Interviewer: How does a small protein grip a surface that mixes oily phenylalanine rings with positively charged arginines? That is the problem at this site on a bacterial acylphosphatase.

The target sequence: MKRLEAKAFGIVQGVFYRAFARRHARTLGITGTVRNLEDGSVEVIAEGDPALLIEFLGKLKEGSFFSKVQNIQAEYKESTGGFSGFNIEG

The starting minibinder, our first parent sequence: EEIELTEEQYEKLAEWLKENSPELYNELRAMTLEQLKEFGGKIAEKYGYNFLESFMRRIKRLLRESGEYDEDDIDDYAFMAAKEFFKKFVERNR

Computed backbone of the complex, before any changes:
Amino acid sequence: MKRLEAKAFGIVQGVFYRAFARRHARTLGITGTVRNLEDGSVEVIAEGDPALLIEFLGKLKEGSFFSKVQNIQAEYKESTGGFSGFNIEG
Amino acid sequence: EEIELTEEQYEKLAEWLKENSPELYNELRAMTLEQLKEFGGKIAEKYGYNFLESFMRRIKRLLRESGEYDEDDIDDYAFMAAKEFFKKFVERNR
Repeated sequence: MKRLEAKAFGIVQGVFYRAFARRHARTLGITGTVRNLEDGSVEVIAEGDPALLIEFLGKLKEGSFFSKVQNIQAEYKESTGGFSGFNIEG
Repeated sequence: EEIELTEEQYEKLAEWLKENSPELYNELRAMTLEQLKEFGGKIAEKYGYNFLESFMRRIKRLLRESGEYDEDDIDDYAFMAAKEFFKKFVERNR
């Protein structure tokens, strides 16, 4: 189990990006959170199998149809085990 | 990940789009499928977030009327329907 911490930049707020992230995370069995940040970016914290996190990051880079993901900052860390599902915060 | 719009749903959305954003309607008619892949992210910026909200609300209404979709997933199905609509619209007008 690993932890992905990602921050997506571009046209990512107000374009249903958080709902997009949640659906893909739930389909992959990934837990964590997604939220809008005040700087206009979207923060994603995801925990799960490393191979599925790589796939999930690929979806985050693709983005929802209405989003324009210009850049994603991503780090992998040790899992905390602190999530029981994947939820939108904010 | 795929959703199929009925012909009635497609026609209602096309009419709504023509009435509510003739500029976007005409831009889509001039577009290739390759251009469409990158266009979705420009809609909110170019046509406004209020327009995008209204368009998605219209799609959700059509999907709810069909009775085929769980309300808990309606946002996800609306995204898929919007993508399918734009793809079909561009294909039919080229």

Designer: All structures and binding outcomes here are computed, not measured.

Interviewer: In the binder, Glu1 has no steady contact, Glu45 touches target Ile11, and Phe86 rests on target Phe65 and Phe66. Does Glu1Tyr/Glu45Leu/Phe86Lys improve or worsen binding?

Designer: It worsens predicted binding, and no reliable complex emerges. Putting a charge against two rings may be costly, though the swaps aren't separated.

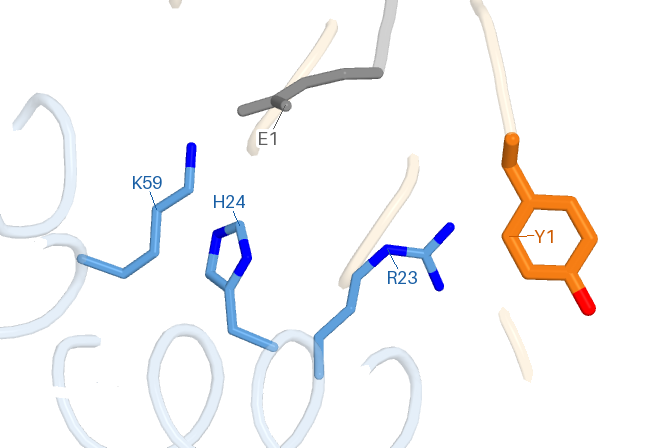
Glu1Tyr overlaid on the earlier pose near target Arg23, His24 and Lys59, with the old side chain gray, the new orange and the target blue. Dashes in these pictures mark polar contacts in a single prediction; a bond that most other predictions lack is treated as absent in the text.

Interviewer: Glu2 has no lasting target contact. Would Glu2Gly bind any differently?

Designer: Essentially no differently, by prediction. Glycine makes no contact either.

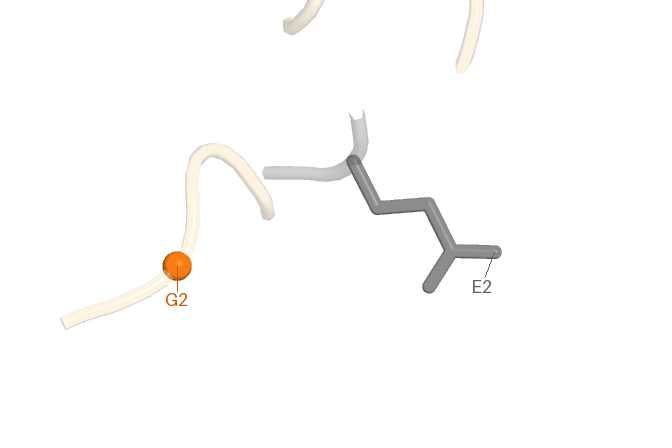
Glu2Gly, with the old binder overlaid on the new pose and no target residue nearby.

Interviewer: Phe79, in the binder's fifth helix, touches target Phe66. Would dropping the Phe79His mutant mean missing a better binder?

Designer: Yes, predicted binding improves greatly, and it becomes the parent sequence. His79 contacts target Phe16, Ser64, Phe65 and Phe66, and hydrogen-bonds to Phe65's backbone. Histidine probably suits this spot because its ring both packs and offers polar nitrogens. Binder Lys60 also reaches target Phe16, and binder Asp72 and Asp73 engage target Arg22, though two other packing contacts go.

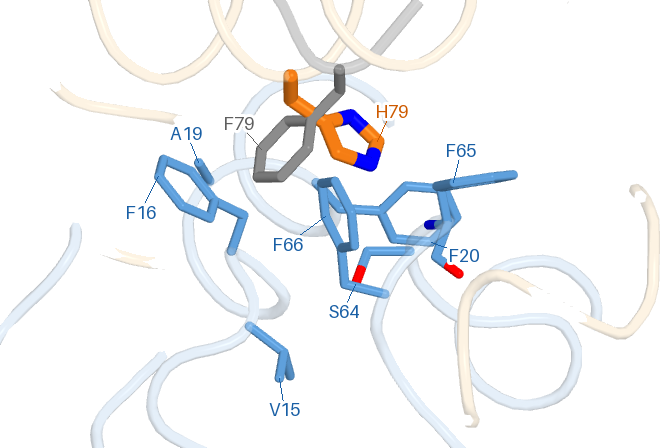
Phe79His among target Phe16, Ser64, Phe65 and Phe66.

Interviewer: Glu84, on the same helix, has no steady partner. Does Glu84Arg bind more tightly?

Designer: No, modelled binding is essentially unchanged. Arginine also finds no partner, which may be why reversing the charge is tolerated.

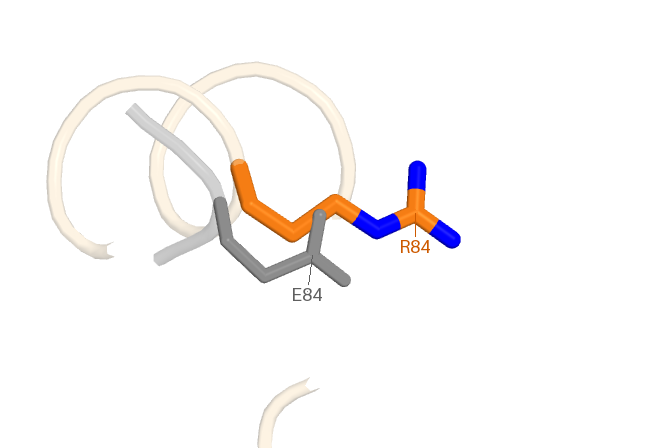
Glu84Arg, with no target residue close enough to draw.

Interviewer: Binder Glu23 makes no steady contact, Ala44 grazes target Val15, and Asp76 touches target Ala19 and Arg23 while salt-bridging Arg22. Classify the effect of Glu23Lys/Ala44Pro/Asp76Glu.

Designer: Increased predicted binding, so all three enter the parent sequence. Pro44 packs against target Ile11 and Val15, Glu76 keeps aspartate's contacts, and Lys23 stays unengaged. His79 also gains target Phe20. Proline's nonpolar ring may help, but no swap is isolated.

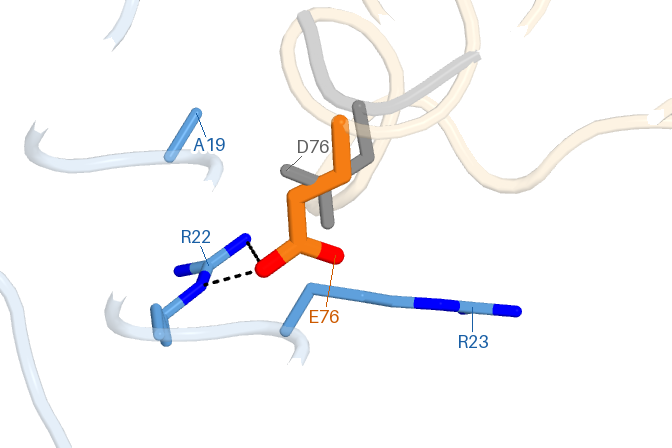
Asp76Glu beside target Ala19, Arg22 and Arg23.

Interviewer: Binder Gln9 has no steady partner, Gly40 brushes target Phe65 and Phe66, and Gly41 shares a backbone hydrogen bond with Phe65. Any benefit from Gln9Met/Gly40Ala/Gly41Pro?

Designer: No predicted benefit or harm. Met9 stays unengaged, Ala40 meets target Phe65, and Pro41 trades the hydrogen bond for packing against target Ser67 and Lys68. The binder's fourth helix loses two contacts, so gains and losses may cancel.

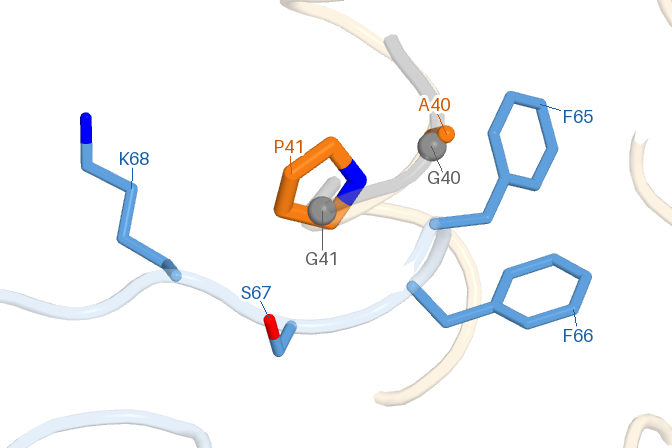
Gly40Ala and Gly41Pro near target Phe65, Phe66, Ser67 and Lys68.

Interviewer: Glu1 now salt-bridges target Arg23, Glu45 touches target Ile11, and Glu76 pairs with target Arg22. Does Glu1Asp/Glu45His/Glu76Ile help or hurt?

Designer: It hurts predicted binding. Asp1 keeps its bridge, but His45 loses Ile11, and Ile76 packs without pairing charges. Binder Asp73 also loses its bridge to target Arg26. Weaker charge pairing plausibly contributes.

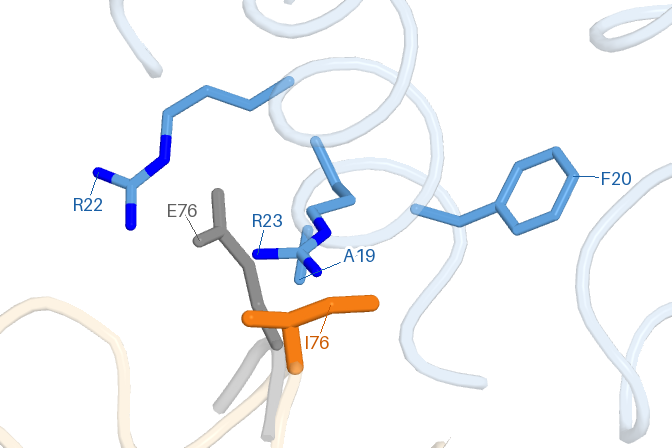
Glu76Ile beside target Ala19, Phe20, Arg22 and Arg23.

Interviewer: Gly40 only skims target Phe65 and Phe66. Would Gly40Ala alone change binding?

Designer: Not appreciably, in the prediction. The added methyl meets Phe65 while binder Gly41 loses its backbone hydrogen bond, perhaps an even trade.

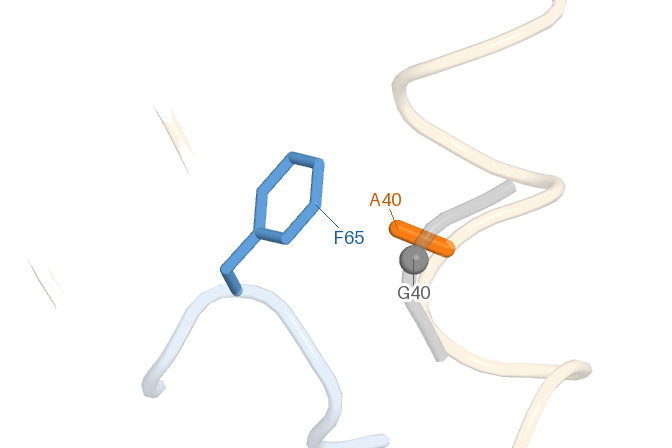
Gly40Ala next to target Phe65.

Interviewer: Binder Tyr49 touches target Gly14, Asp72 has a backbone hydrogen bond with target Arg22, and Lys83 lies against target Phe65. Would skipping Tyr49Val/Asp72Glu/Lys83Glu cost us a better binder?

Designer: No, predicted binding falls sharply. The shorter Val49 loses Gly14, while Glu72 and Glu83 keep their contacts. Lost packing or an acid beside a ring could matter, but the contacts don't explain so large a drop.

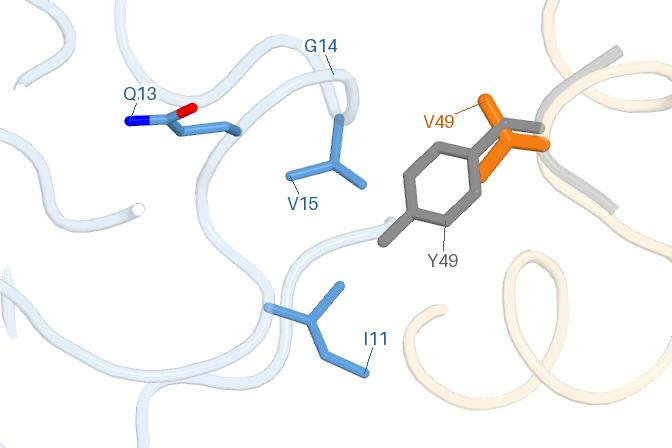
Tyr49Val near target Ile11, Gln13, Gly14 and Val15.

Interviewer: Besides Asp72's bond to target Arg22, binder Ala82 touches target Phe66, and Phe86 covers target Phe65 and Phe66. Does Asp72Lys/Ala82Gly/Phe86Val bind more tightly?

Designer: No, modelled binding is much weaker. Lys72 hardly reaches Arg22, and both smaller residues lose Phe66, although binder Phe55 picks it up. Charge repulsion and thinner packing are both plausible causes.

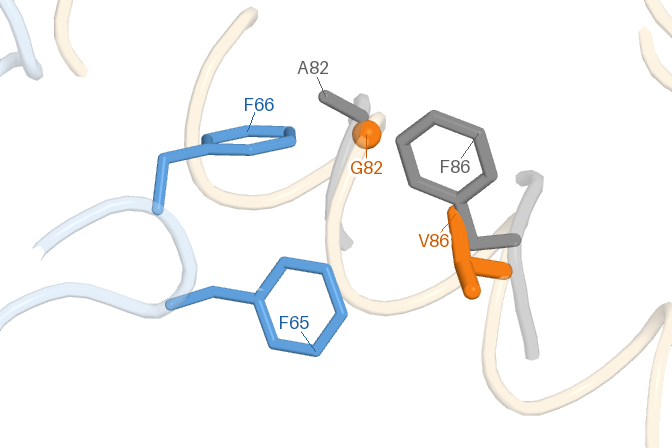
Ala82Gly and Phe86Val beside target Phe65 and Phe66.

Interviewer: Gly40 brushes target Phe65 and Phe66, Ile43 packs against Phe66, and Ile59 has no steady target contact. How would you classify Gly40Ala/Ile43Leu/Ile59Val?

Designer: Predicted binding increases, making this the parent sequence. Ala40 meets Phe65, Leu43 only grazes Phe66, Val59 stays unengaged, and Gly41's hydrogen bond goes. These contacts don't explain the gain. Gly40Ala alone is neutral, so the other swaps or the combination presumably matter.

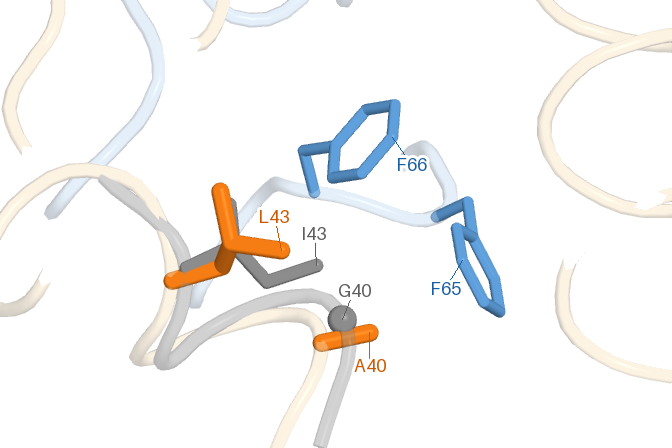
Gly40Ala and Ile43Leu near target Phe65 and Phe66.

Interviewer: Glu1 and Glu76 bridge to target Arg23 and Arg22 respectively, and Lys83 touches target Phe65. Any benefit from Glu1Phe/Glu76Gln/Lys83Met?

Designer: None. It's a major predicted liability, with no dependable binding pose. Removing two acids that face arginines is a likely reason, though Lys83Met may contribute.

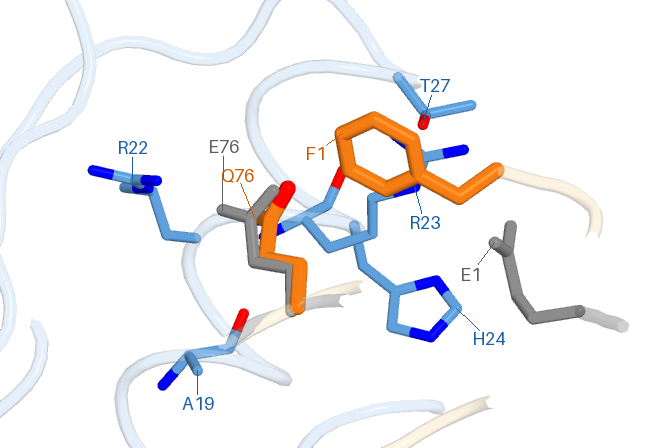
Glu1Phe and Glu76Gln overlaid on the earlier pose near target Arg22 and Arg23.

Interviewer: Glu1 pairs with target Arg23, Glu45 touches target Ile11, and Asp72 bonds with target Arg22. Does Glu1Pro/Glu45Ser/Asp72Tyr improve or worsen things?

Designer: It worsens predicted binding. Pro1 loses the salt bridge and Ser45 loses Ile11. Tyr72 keeps the backbone hydrogen bond and packs against Arg22, apparently without making up for the losses.

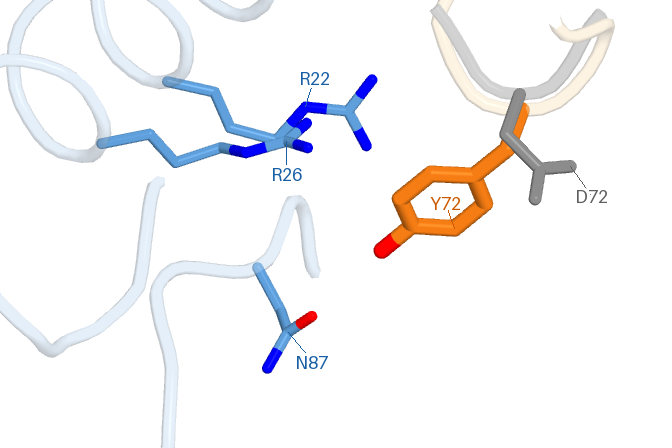
Asp72Tyr near target Arg22, Arg26 and Asn87.

Interviewer: Leu36 touches target Phe65, Leu52 touches target Phe66, and Phe86 touches both. Would Leu36Tyr/Leu52Asn/Phe86Ala bind differently?

Designer: Yes, far more weakly by prediction, with no trustworthy complex. Making one side chain bulkier, one polar and one tiny probably disrupts the nonpolar pocket around those rings.

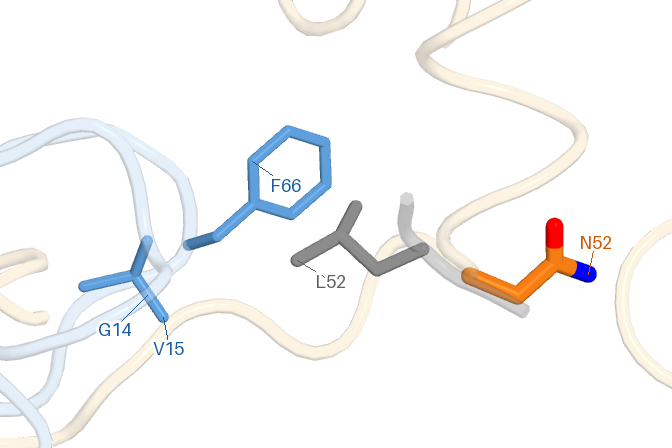
Leu52Asn overlaid on the earlier pose near target Gly14, Val15 and Phe66.

Interviewer: His79 now touches target Phe16, Phe20, Ser64 and Phe65, and hydrogen-bonds to Phe65's backbone. I'm tempted to drop His79Phe. Would I miss a better binder?

Designer: No, predicted binding declines steeply. Phenylalanine keeps three contacts but loses Phe16 and the hydrogen bond, and binder Met56, Lys60 and Asp73 each lose a contact. Single swaps in both directions favor histidine, suggesting its polar ring helps seat the whole interface.

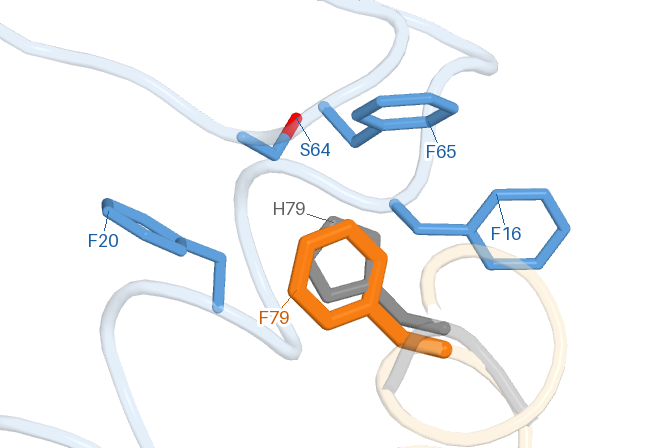
His79Phe among target Phe16, Phe20, Ser64 and Phe65.

Interviewer: Lys60, in the binder's fourth helix, lies against target Phe16. Does Lys60Val bind more tightly?

Designer: No, computed binding is much weaker. Valine loses Phe16, as does binder Asp75, and Met56 loses target Phe66. Lysine's long chain, and perhaps its charge near the ring, seems to supply what a short, branched residue cannot.

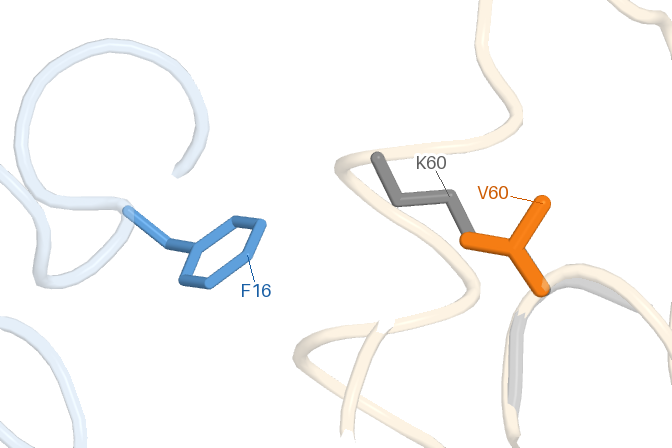
Lys60Val beside target Phe16.

Interviewer: Leu36 touches target Phe65, Gly41 skims target Ile11 and residues 65 to 68, and Glu76 bridges to target Arg22. Classify Leu36Phe/Gly41Ala/Glu76Leu.

Designer: Greatly decreased predicted binding, with no reliable pose. Leucine cannot form the salt bridge, and the two larger residues may crowd the target's loop.

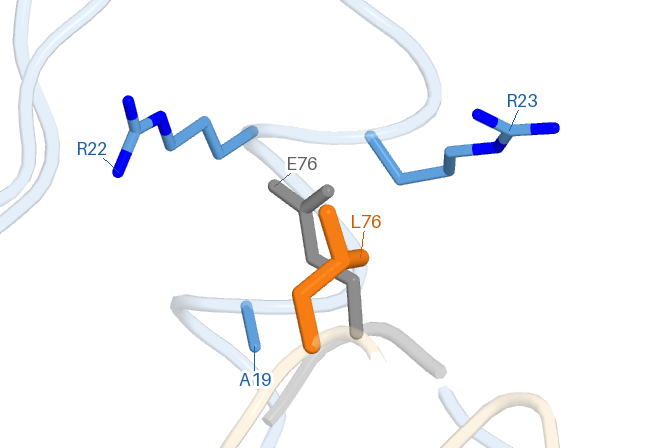
Glu76Leu near target Ala19, Arg22 and Arg23.

Interviewer: Glu1 pairs with target Arg23, Glu45 touches target Ile11, and Asp75 touches target Phe16. Any benefit from Glu1Gln/Glu45Ile/Asp75Arg?

Designer: None, it's a large predicted liability. Gln1 trades its salt bridge for a backbone hydrogen bond, Ile45 keeps Ile11, and Arg75 only brushes Phe16. Binder Lys60 loses Phe16 too, and His79 loses target Phe20. The bulky, positive arginine may unsettle its neighbors, though it isn't isolated.

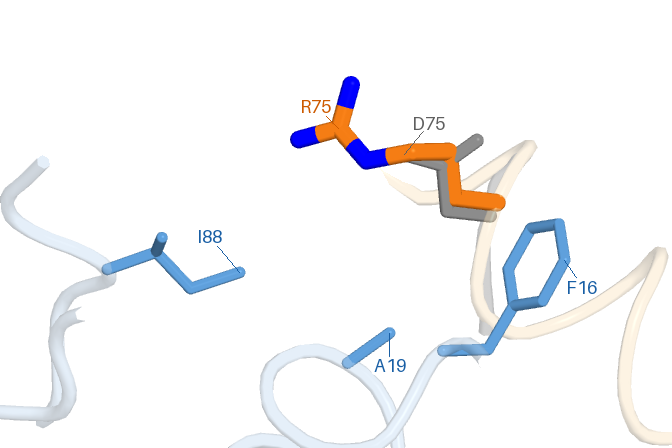
Asp75Arg near target Phe16, Ala19 and Ile88.

Interviewer: Which design comes out best overall?

Designer: The one carrying Glu23Lys/Gly40Ala/Ile43Leu/Ala44Pro/Ile59Val/Asp76Glu/Phe79His. It is predicted to bind far better than the start, with a confidently modelled interface.

Its sequence: EEIELTEEQYEKLAEWLKENSPKLYNELRAMTLEQLKEFAGKLPEKYGYNFLESFMRRVKRLLRESGEYDEDDIDEYAHMAAKEFFKKFVERNR

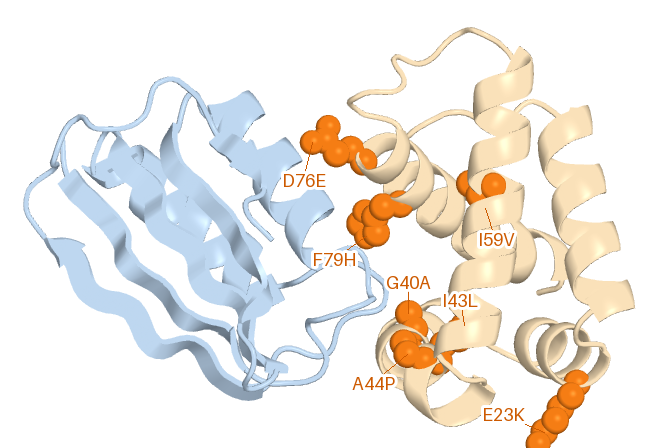
The final complex, with the target pale blue, the binder pale orange and changed side chains as orange spheres.

Interviewer: So what does this target want from a binder?

Designer: The predictions most clearly favor His79, which packs among the target's rings while hydrogen-bonding to its backbone, and the long Lys60 against target Phe16. Mostly on evidence from combined swaps, they also favor nonpolar Leu36, Leu52, Ala82 and Phe86 around target Phe65 and Phe66, and acids at binder positions 1 and 76 facing the arginines. Binder Met56 and Pro44 add packing, and Asp73 adds salt bridges. Positions 2 and 84 tolerate the swaps tried. The predictions argue against phenylalanine at 79, valine at 60, shrinking or charging the nonpolar pocket, and replacing the acids near the target's arginines with neutral or positive side chains.